Side-chain swaps in a minibinder against a Chloroflexota L,D-TPase domain

The starting design was a 65-residue minibinder with an N-terminal strand, two helices and connecting loops, and it had no reliably predicted position on its target. That target was an L,D-TPase catalytic domain-containing protein from Chloroflexota, possibly represented here by a single domain. All structures and binding outcomes below were computed, and none was measured in an assay.

Target sequence: MVYAYEGDRLVNSFLVSTGTWQHPTVTGQFRIYVKYRYTDMSGPGYYLRDVPYTMYFYKGYGLHGTYWHSNFGTPMSHGCVNLRTEDAAWLFDWASVGTPVNVHE

Starting binder sequence: QPHIIIDRRPSKFGPNGEFKFPEPYAKGLTEEERQTLAELAATNLEAFSKYLMELAREGKIILPF

Structure prediction before any mutation:
Amino acid sequence: MVYAYEGDRLVNSFLVSTGTWQHPTVTGQFRIYVKYRYTDMSGPGYYLRDVPYTMYFYKGYGLHGTYWHSNFGTPMSHGCVNLRTEDAAWLFDWASVGTPVNVHE
Amino acid sequence: QPHIIIDRRPSKFGPNGEFKFPEPYAKGLTEEERQTLAELAATNLEAFSKYLMELAREGKIILPF
Repeated sequence: MVYAYEGDRLVNSFLVSTGTWQHPTVTGQFRIYVKYRYTDMSGPGYYLRDVPYTMYFYKGYGLHGTYWHSNFGTPMSHGCVNLRTEDAAWLFDWASVGTPVNVHE
Repeated sequence: QPHIIIDRRPSKFGPNGEFKFPEPYAKGLTEEERQTLAELAATNLEAFSKYLMELAREGKIILPF
């Protein structure tokens, strides 16, 4: 799950897919450092073009839209947080570079 | 002050959208509330989010921060 807050107020939440046990999403306190409306993503065993609404927060870890699966709630990724594209669009428009991102288990 | 919280644990929703909220976070929920969350999670994420927020305001769920 991803939760969007303004201070103590929860303004939105989304069902998401995080990293598999083999490629876990990193835990910690981070900030969005770059946003791309579209970006390519690649790594061992995958190559994805024009990934929409990407918000990186630590190295290659980010939140983004997802056009290649709809199995949200199940760990599916190589470490990124996969959102439905419409949910990623909302988060992308709402969040700015420097927005704190806290990942926990 | 905008901020984002990510719970990286697998969702307690199964592939069929059933809700399985962890017990420490859901002690105050009735069976009807749990069923409503599961139905909304499967059918309407906007309504799910609003209902989750309402339950949290009532102290029935502890949201991760």

Each round applied one or more swaps to the running best binder, initially the starting design.

Round 1 tried F65V, and the ranking stayed about the same. The swap replaced the binder's C-terminal aromatic ring with a small branched side chain, but neither version docked clearly enough for contacts to be assigned.

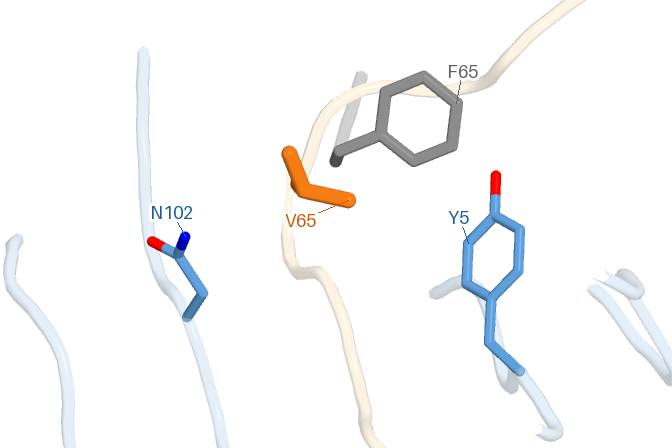
F65V near target Y5 and N102, with the old side chain in gray, the new one in orange and target residues in blue. Throughout, dashed lines are the polar contacts of just the one model drawn; the text counts only contacts that most of the models share.

Round 2 combined L45H/L63Y and came out about level in the prediction. Exchanging leucines in the second helix and the C-terminal loop for more polar rings left the placement unresolved.

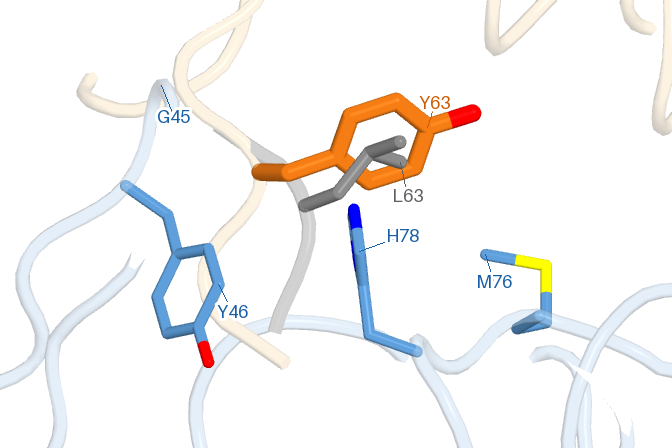
L63Y with target G45, Y46, M76 and H78, the old binder laid onto the new pose.

In round 3, I4S/F13H/F48K/S49E ranked lower. Three hydrophobic side chains became polar or charged, and a helix serine became acidic. Losing nonpolar surface may have mattered, but there were no dependable contacts to confirm it.

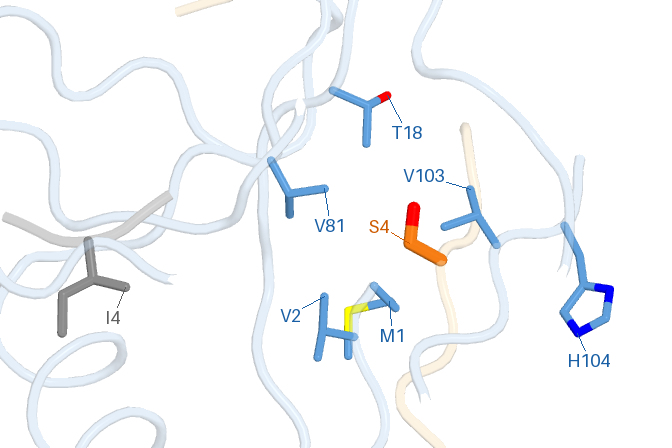
I4S with target M1, V2, V81 and V103, the old binder laid onto the new pose.

Round 4 introduced Q1L/I4T/I6T/R8W, and predicted affinity fell. The threonines kept the strand's branched side chains while making them more polar, and the flanking loops gained hydrophobic groups. With docking still uncertain, the cause could not be located.

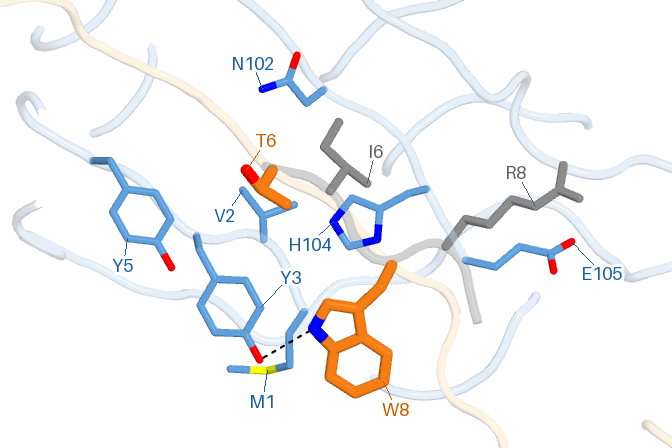
R8W and I6T near target M1, Y3, H104 and E105.

Round 5 tested R8A, which left predicted affinity essentially unchanged. Removing this long, positively charged loop side chain did not give the binder a defined site.

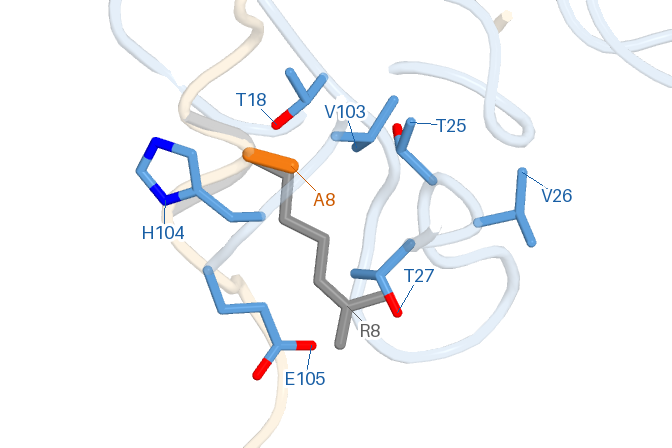
R8A near target T25, T27, H104 and E105.

In round 6, P2A/I5L/R9K/L45I came out behind in the prediction. Apart from the loss of proline, these swaps were chemically conservative, and no trustworthy interface was available to explain the decline.

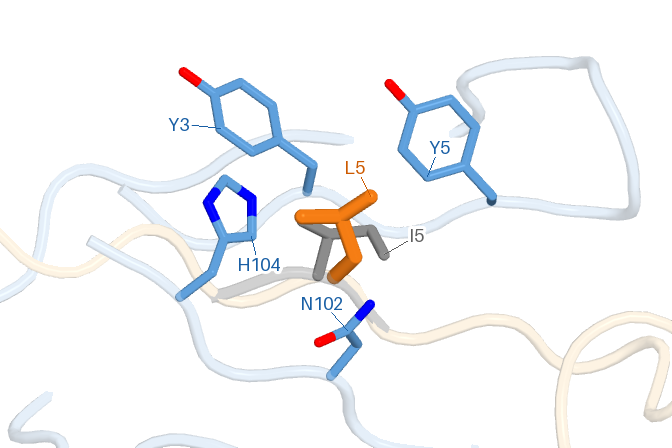
I5L near target Y3, Y5, N102 and H104.

Round 7 paired I4L/R8A and ranked roughly alongside the starting design. Leucine preserved the hydrophobic character of the strand position, and the placement remained ambiguous.

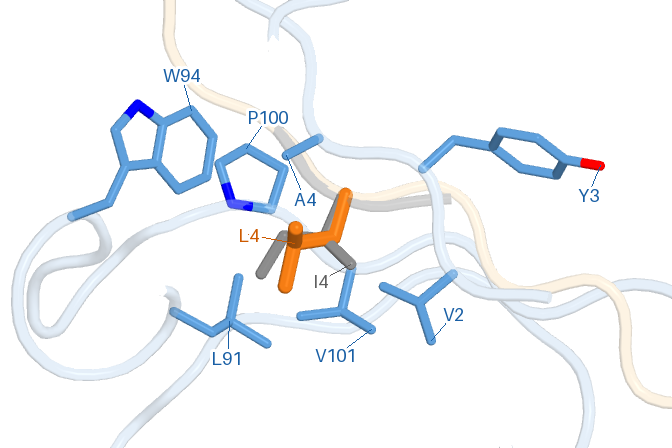
I4L near target L91, W94, P100 and V101.

With I5N in round 8, the prediction again hardly moved. An amide in place of a hydrophobic strand side chain did not settle the docking, and the starting design remained the running best.

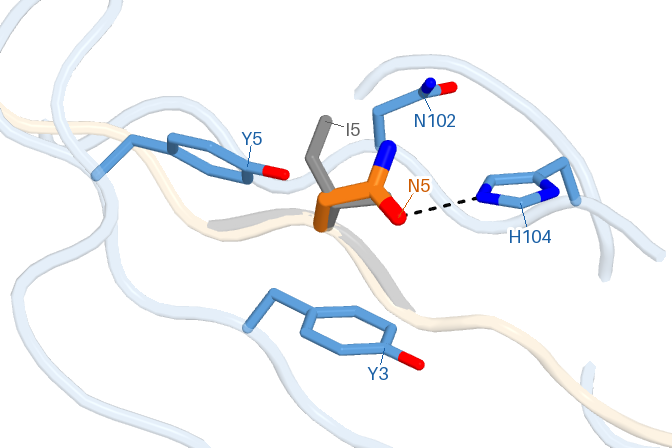
I5N near target Y3, Y5, N102 and H104.

Round 9 applied P2K/M53S, and predicted affinity rose. The binder now had a defined pose, in which its K2 lay against target W94 and hydrogen-bonded to that residue's backbone. Binder S53, in the second helix, made no consistent target contact. Proline lacks a backbone NH and often distorts strands, so its removal may have helped the strand pair with the target. However, P2A had also removed it in round 6, amid other swaps, without a gain. Lysine itself or the loss of methionine may therefore have contributed. Both swaps were carried forward.

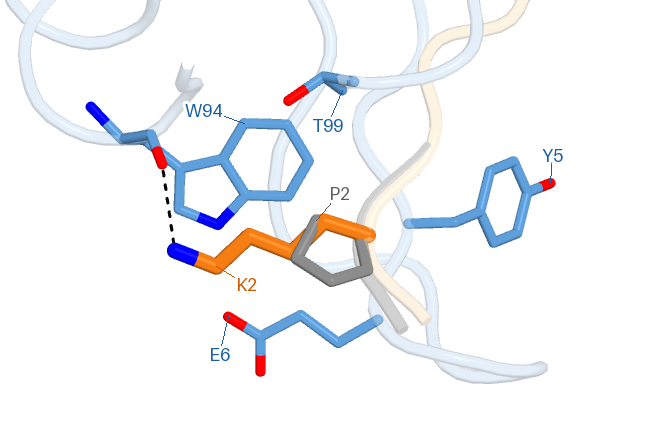
P2K near target Y5, E6, W94 and T99.

In round 10, P22F came out ahead in the prediction. The loop proline had made no lasting contact, whereas phenylalanine rested against target Y67, W68 and H69, an aromatic patch that plausibly suited another ring. The pose shifted, bringing binder I5, R8 and P15 against target N102, T25 and N71, respectively, while binder I6 left target F57. As the only swap, P22F accounted for the gain, and it joined the running best.

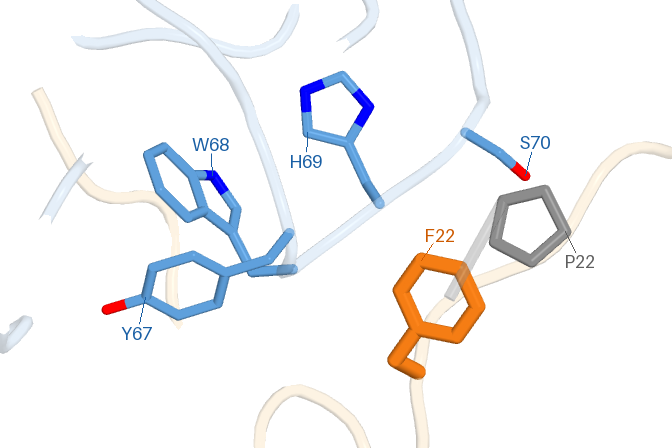
P22F with target Y67, W68, H69 and S70, the old binder laid onto the new pose.

Round 11 tried Q1A/D7E, which ranked lower. Binder positions 1 and 7 kept their backbone hydrogen bonds to target G7 and M1. The longer glutamate still touched target H104 and added a hydrogen bond to target Y3. The pose moved, however: binder I6 regained target F57, but binder R9, P10 and S11 lost contacts with target E105, P75 and G73. Those loop losses may have outweighed the added contacts, and the pair was dropped.

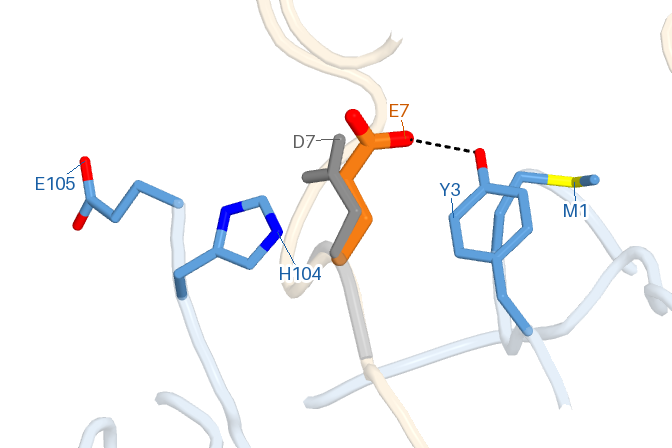
D7E near target M1, Y3, H104 and E105.

Round 12 brought I5V/K20T/A41K/A56E, and the modelled interface improved greatly. Binder V5 kept the backbone pairing with target Y3 and the packing against target Y3 and Y5, but no longer reached target N102. Binder K20 had bonded to target N71 only through its backbone, and threonine added side-chain hydrogen bonds to target S70 and N71. In the first helix, binder A41 had only grazed target T74, while lysine lay against it and hydrogen-bonded to target N71. In the second helix, binder E56 packed against and hydrogen-bonded to target H78, where alanine had held no stable contact.

Elsewhere, binder I6 returned to target F57, and target W68 gained packing from binder F21 and a backbone bond with binder F22. Supplying partners for the target's polar loop residues probably helped, although no swap was isolated. All four were kept.

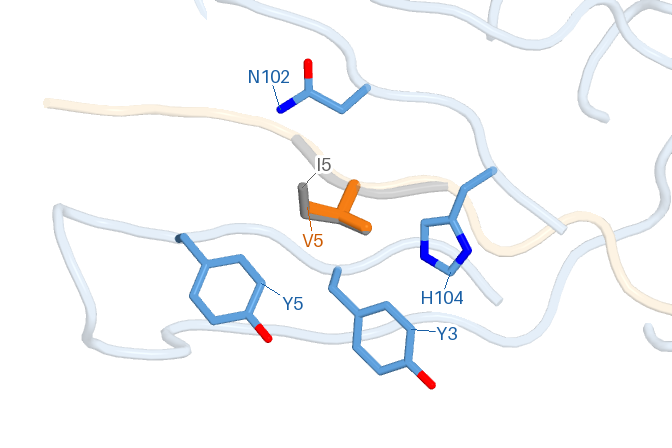
I5V near target Y3, Y5, N102 and H104.

In round 13, K2I/D7V/F19T/Y25H made predicted affinity fall sharply. The binder could no longer be placed reliably. In the running best, its K2 had engaged target W94, its D7 target M1 and H104, its F19 target N71 and M76, and its Y25 target Y46, Y47 and L48. Disturbing these separate patches together was probably too disruptive, and the set was discarded.

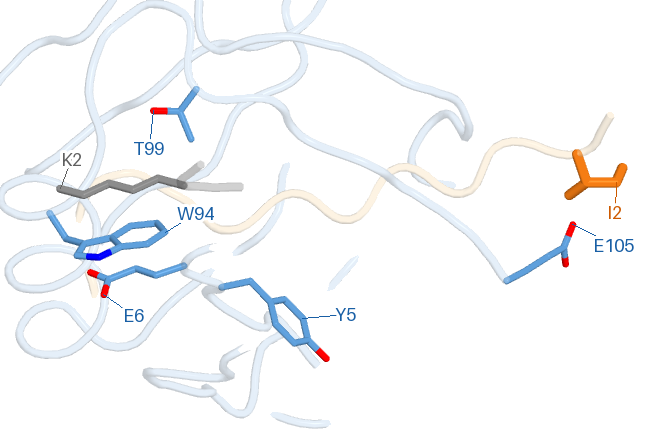
K2I with target Y5, E6, W94 and T99, the variant laid onto the earlier design's pose.

Round 14 tested H3Q/Y25F, which came out far behind in the prediction. Glutamine retained the backbone bond to target Y5 but lost the histidine ring's packing against target Y5 and P100. Phenylalanine still lay against target Y46 and L48 but, lacking a hydroxyl, lost the hydrogen bond to the backbone of target Y47. Despite some gains elsewhere, binder V5, I6 and F65 also gave up contacts. Either swap could have driven the decline, and neither was retained.

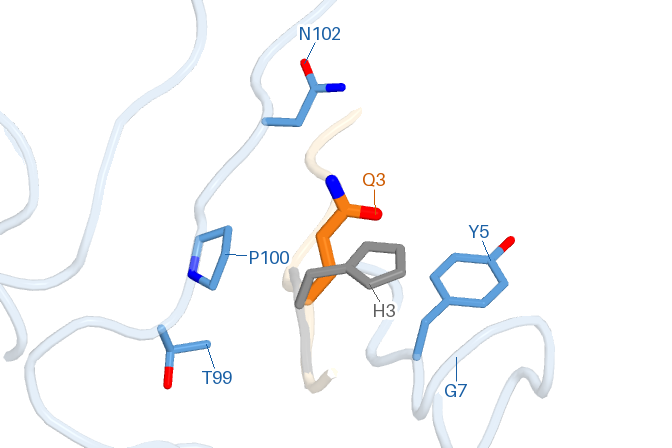
H3Q near target Y5, G7, P100 and N102.

With I4M/D7N/F48D/E56R in round 15, the modelled interface deteriorated markedly. Methionine reached target I32 and L63 but left target W94 and T99, while asparagine preserved the aspartate's contacts. Binder D48 lost all of phenylalanine's packing against target T74, P75 and M76, a largely nonpolar surface poorly suited to a carboxylate. Binder R56 reversed the charge and lost contact with target H78. The pose also shifted. Loss of these helix contacts was a plausible cause, though the swaps were not separated, and the running best stood.

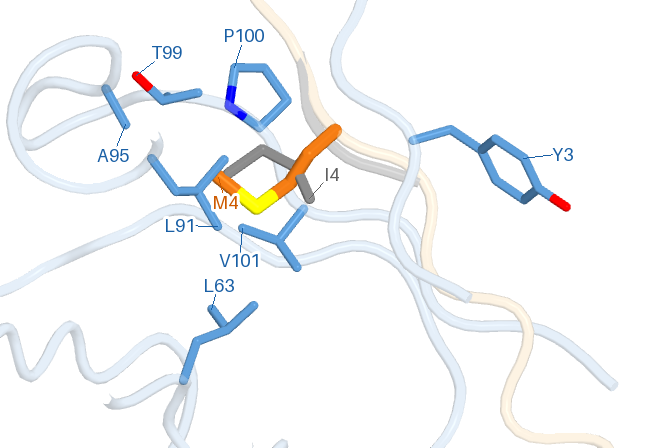
I4M near target L63, L91, T99 and V101.

Round 16 made the single swap P24Q, and the design ranked far lower. Neither residue touched the target consistently, so direct contacts did not explain the result. Binder V5, I6 and E46 lost packing against target Y3, F57 and W21, while binder P10, S11 and F22 gained contacts. Proline may have held the loop between binder F22 and Y25 in a useful shape, and it stayed.

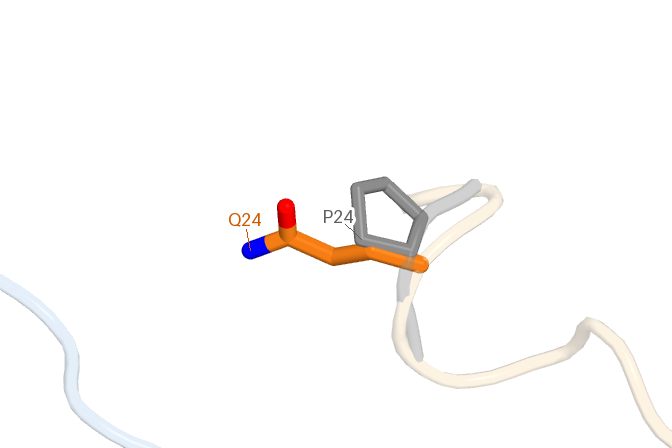
P24Q, with no target residue close enough to be drawn.

The best design overall came from round 12. It carried P2K/I5V/K20T/P22F/A41K/M53S/A56E, ranked far higher than the start and had a confidently predicted interface.

Final binder sequence: QKHIVIDRRPSKFGPNGEFTFFEPYAKGLTEEERQTLAELKATNLEAFSKYLSELEREGKIILPF

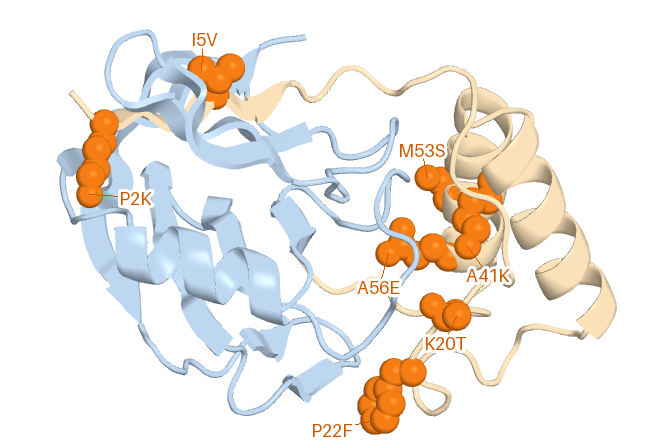
The whole final complex, with the target in pale blue, the binder in pale orange and side chains that differ from the start as orange spheres.

The predictions favored a binder whose N-terminal strand paired with both terminal strands of the target. Along it, hydrophobic I4 met target L91, W94 and V101, and hydrophobic I6 met target V2, F57, L63 and V81. The binder's long K2 side chain and H3 ring covered target W94 and Y5, and its R8 formed a salt bridge with target E105. At the other end, binder P64 and F65 packed against the target and made backbone bonds within its H78 to C80 segment.

Between these ends, the favored design placed aromatic side chains on target loops: F19 and F48 on target M76, F21 and F22 on target W68, and Y25 on target Y46 and L48, with its hydroxyl available for a backbone bond. Polar binder residues T20, K41 and E56 supplied hydrogen bonds to target S70, N71 and H78.

Single swaps supported phenylalanine at binder position 22 and proline at position 24 most directly. On the weaker evidence of combined swaps, the predictions also favored keeping binder I4 and D7, and avoiding loss of the H3 ring or Y25 hydroxyl, a charge at position 48 or a charge reversal at position 56.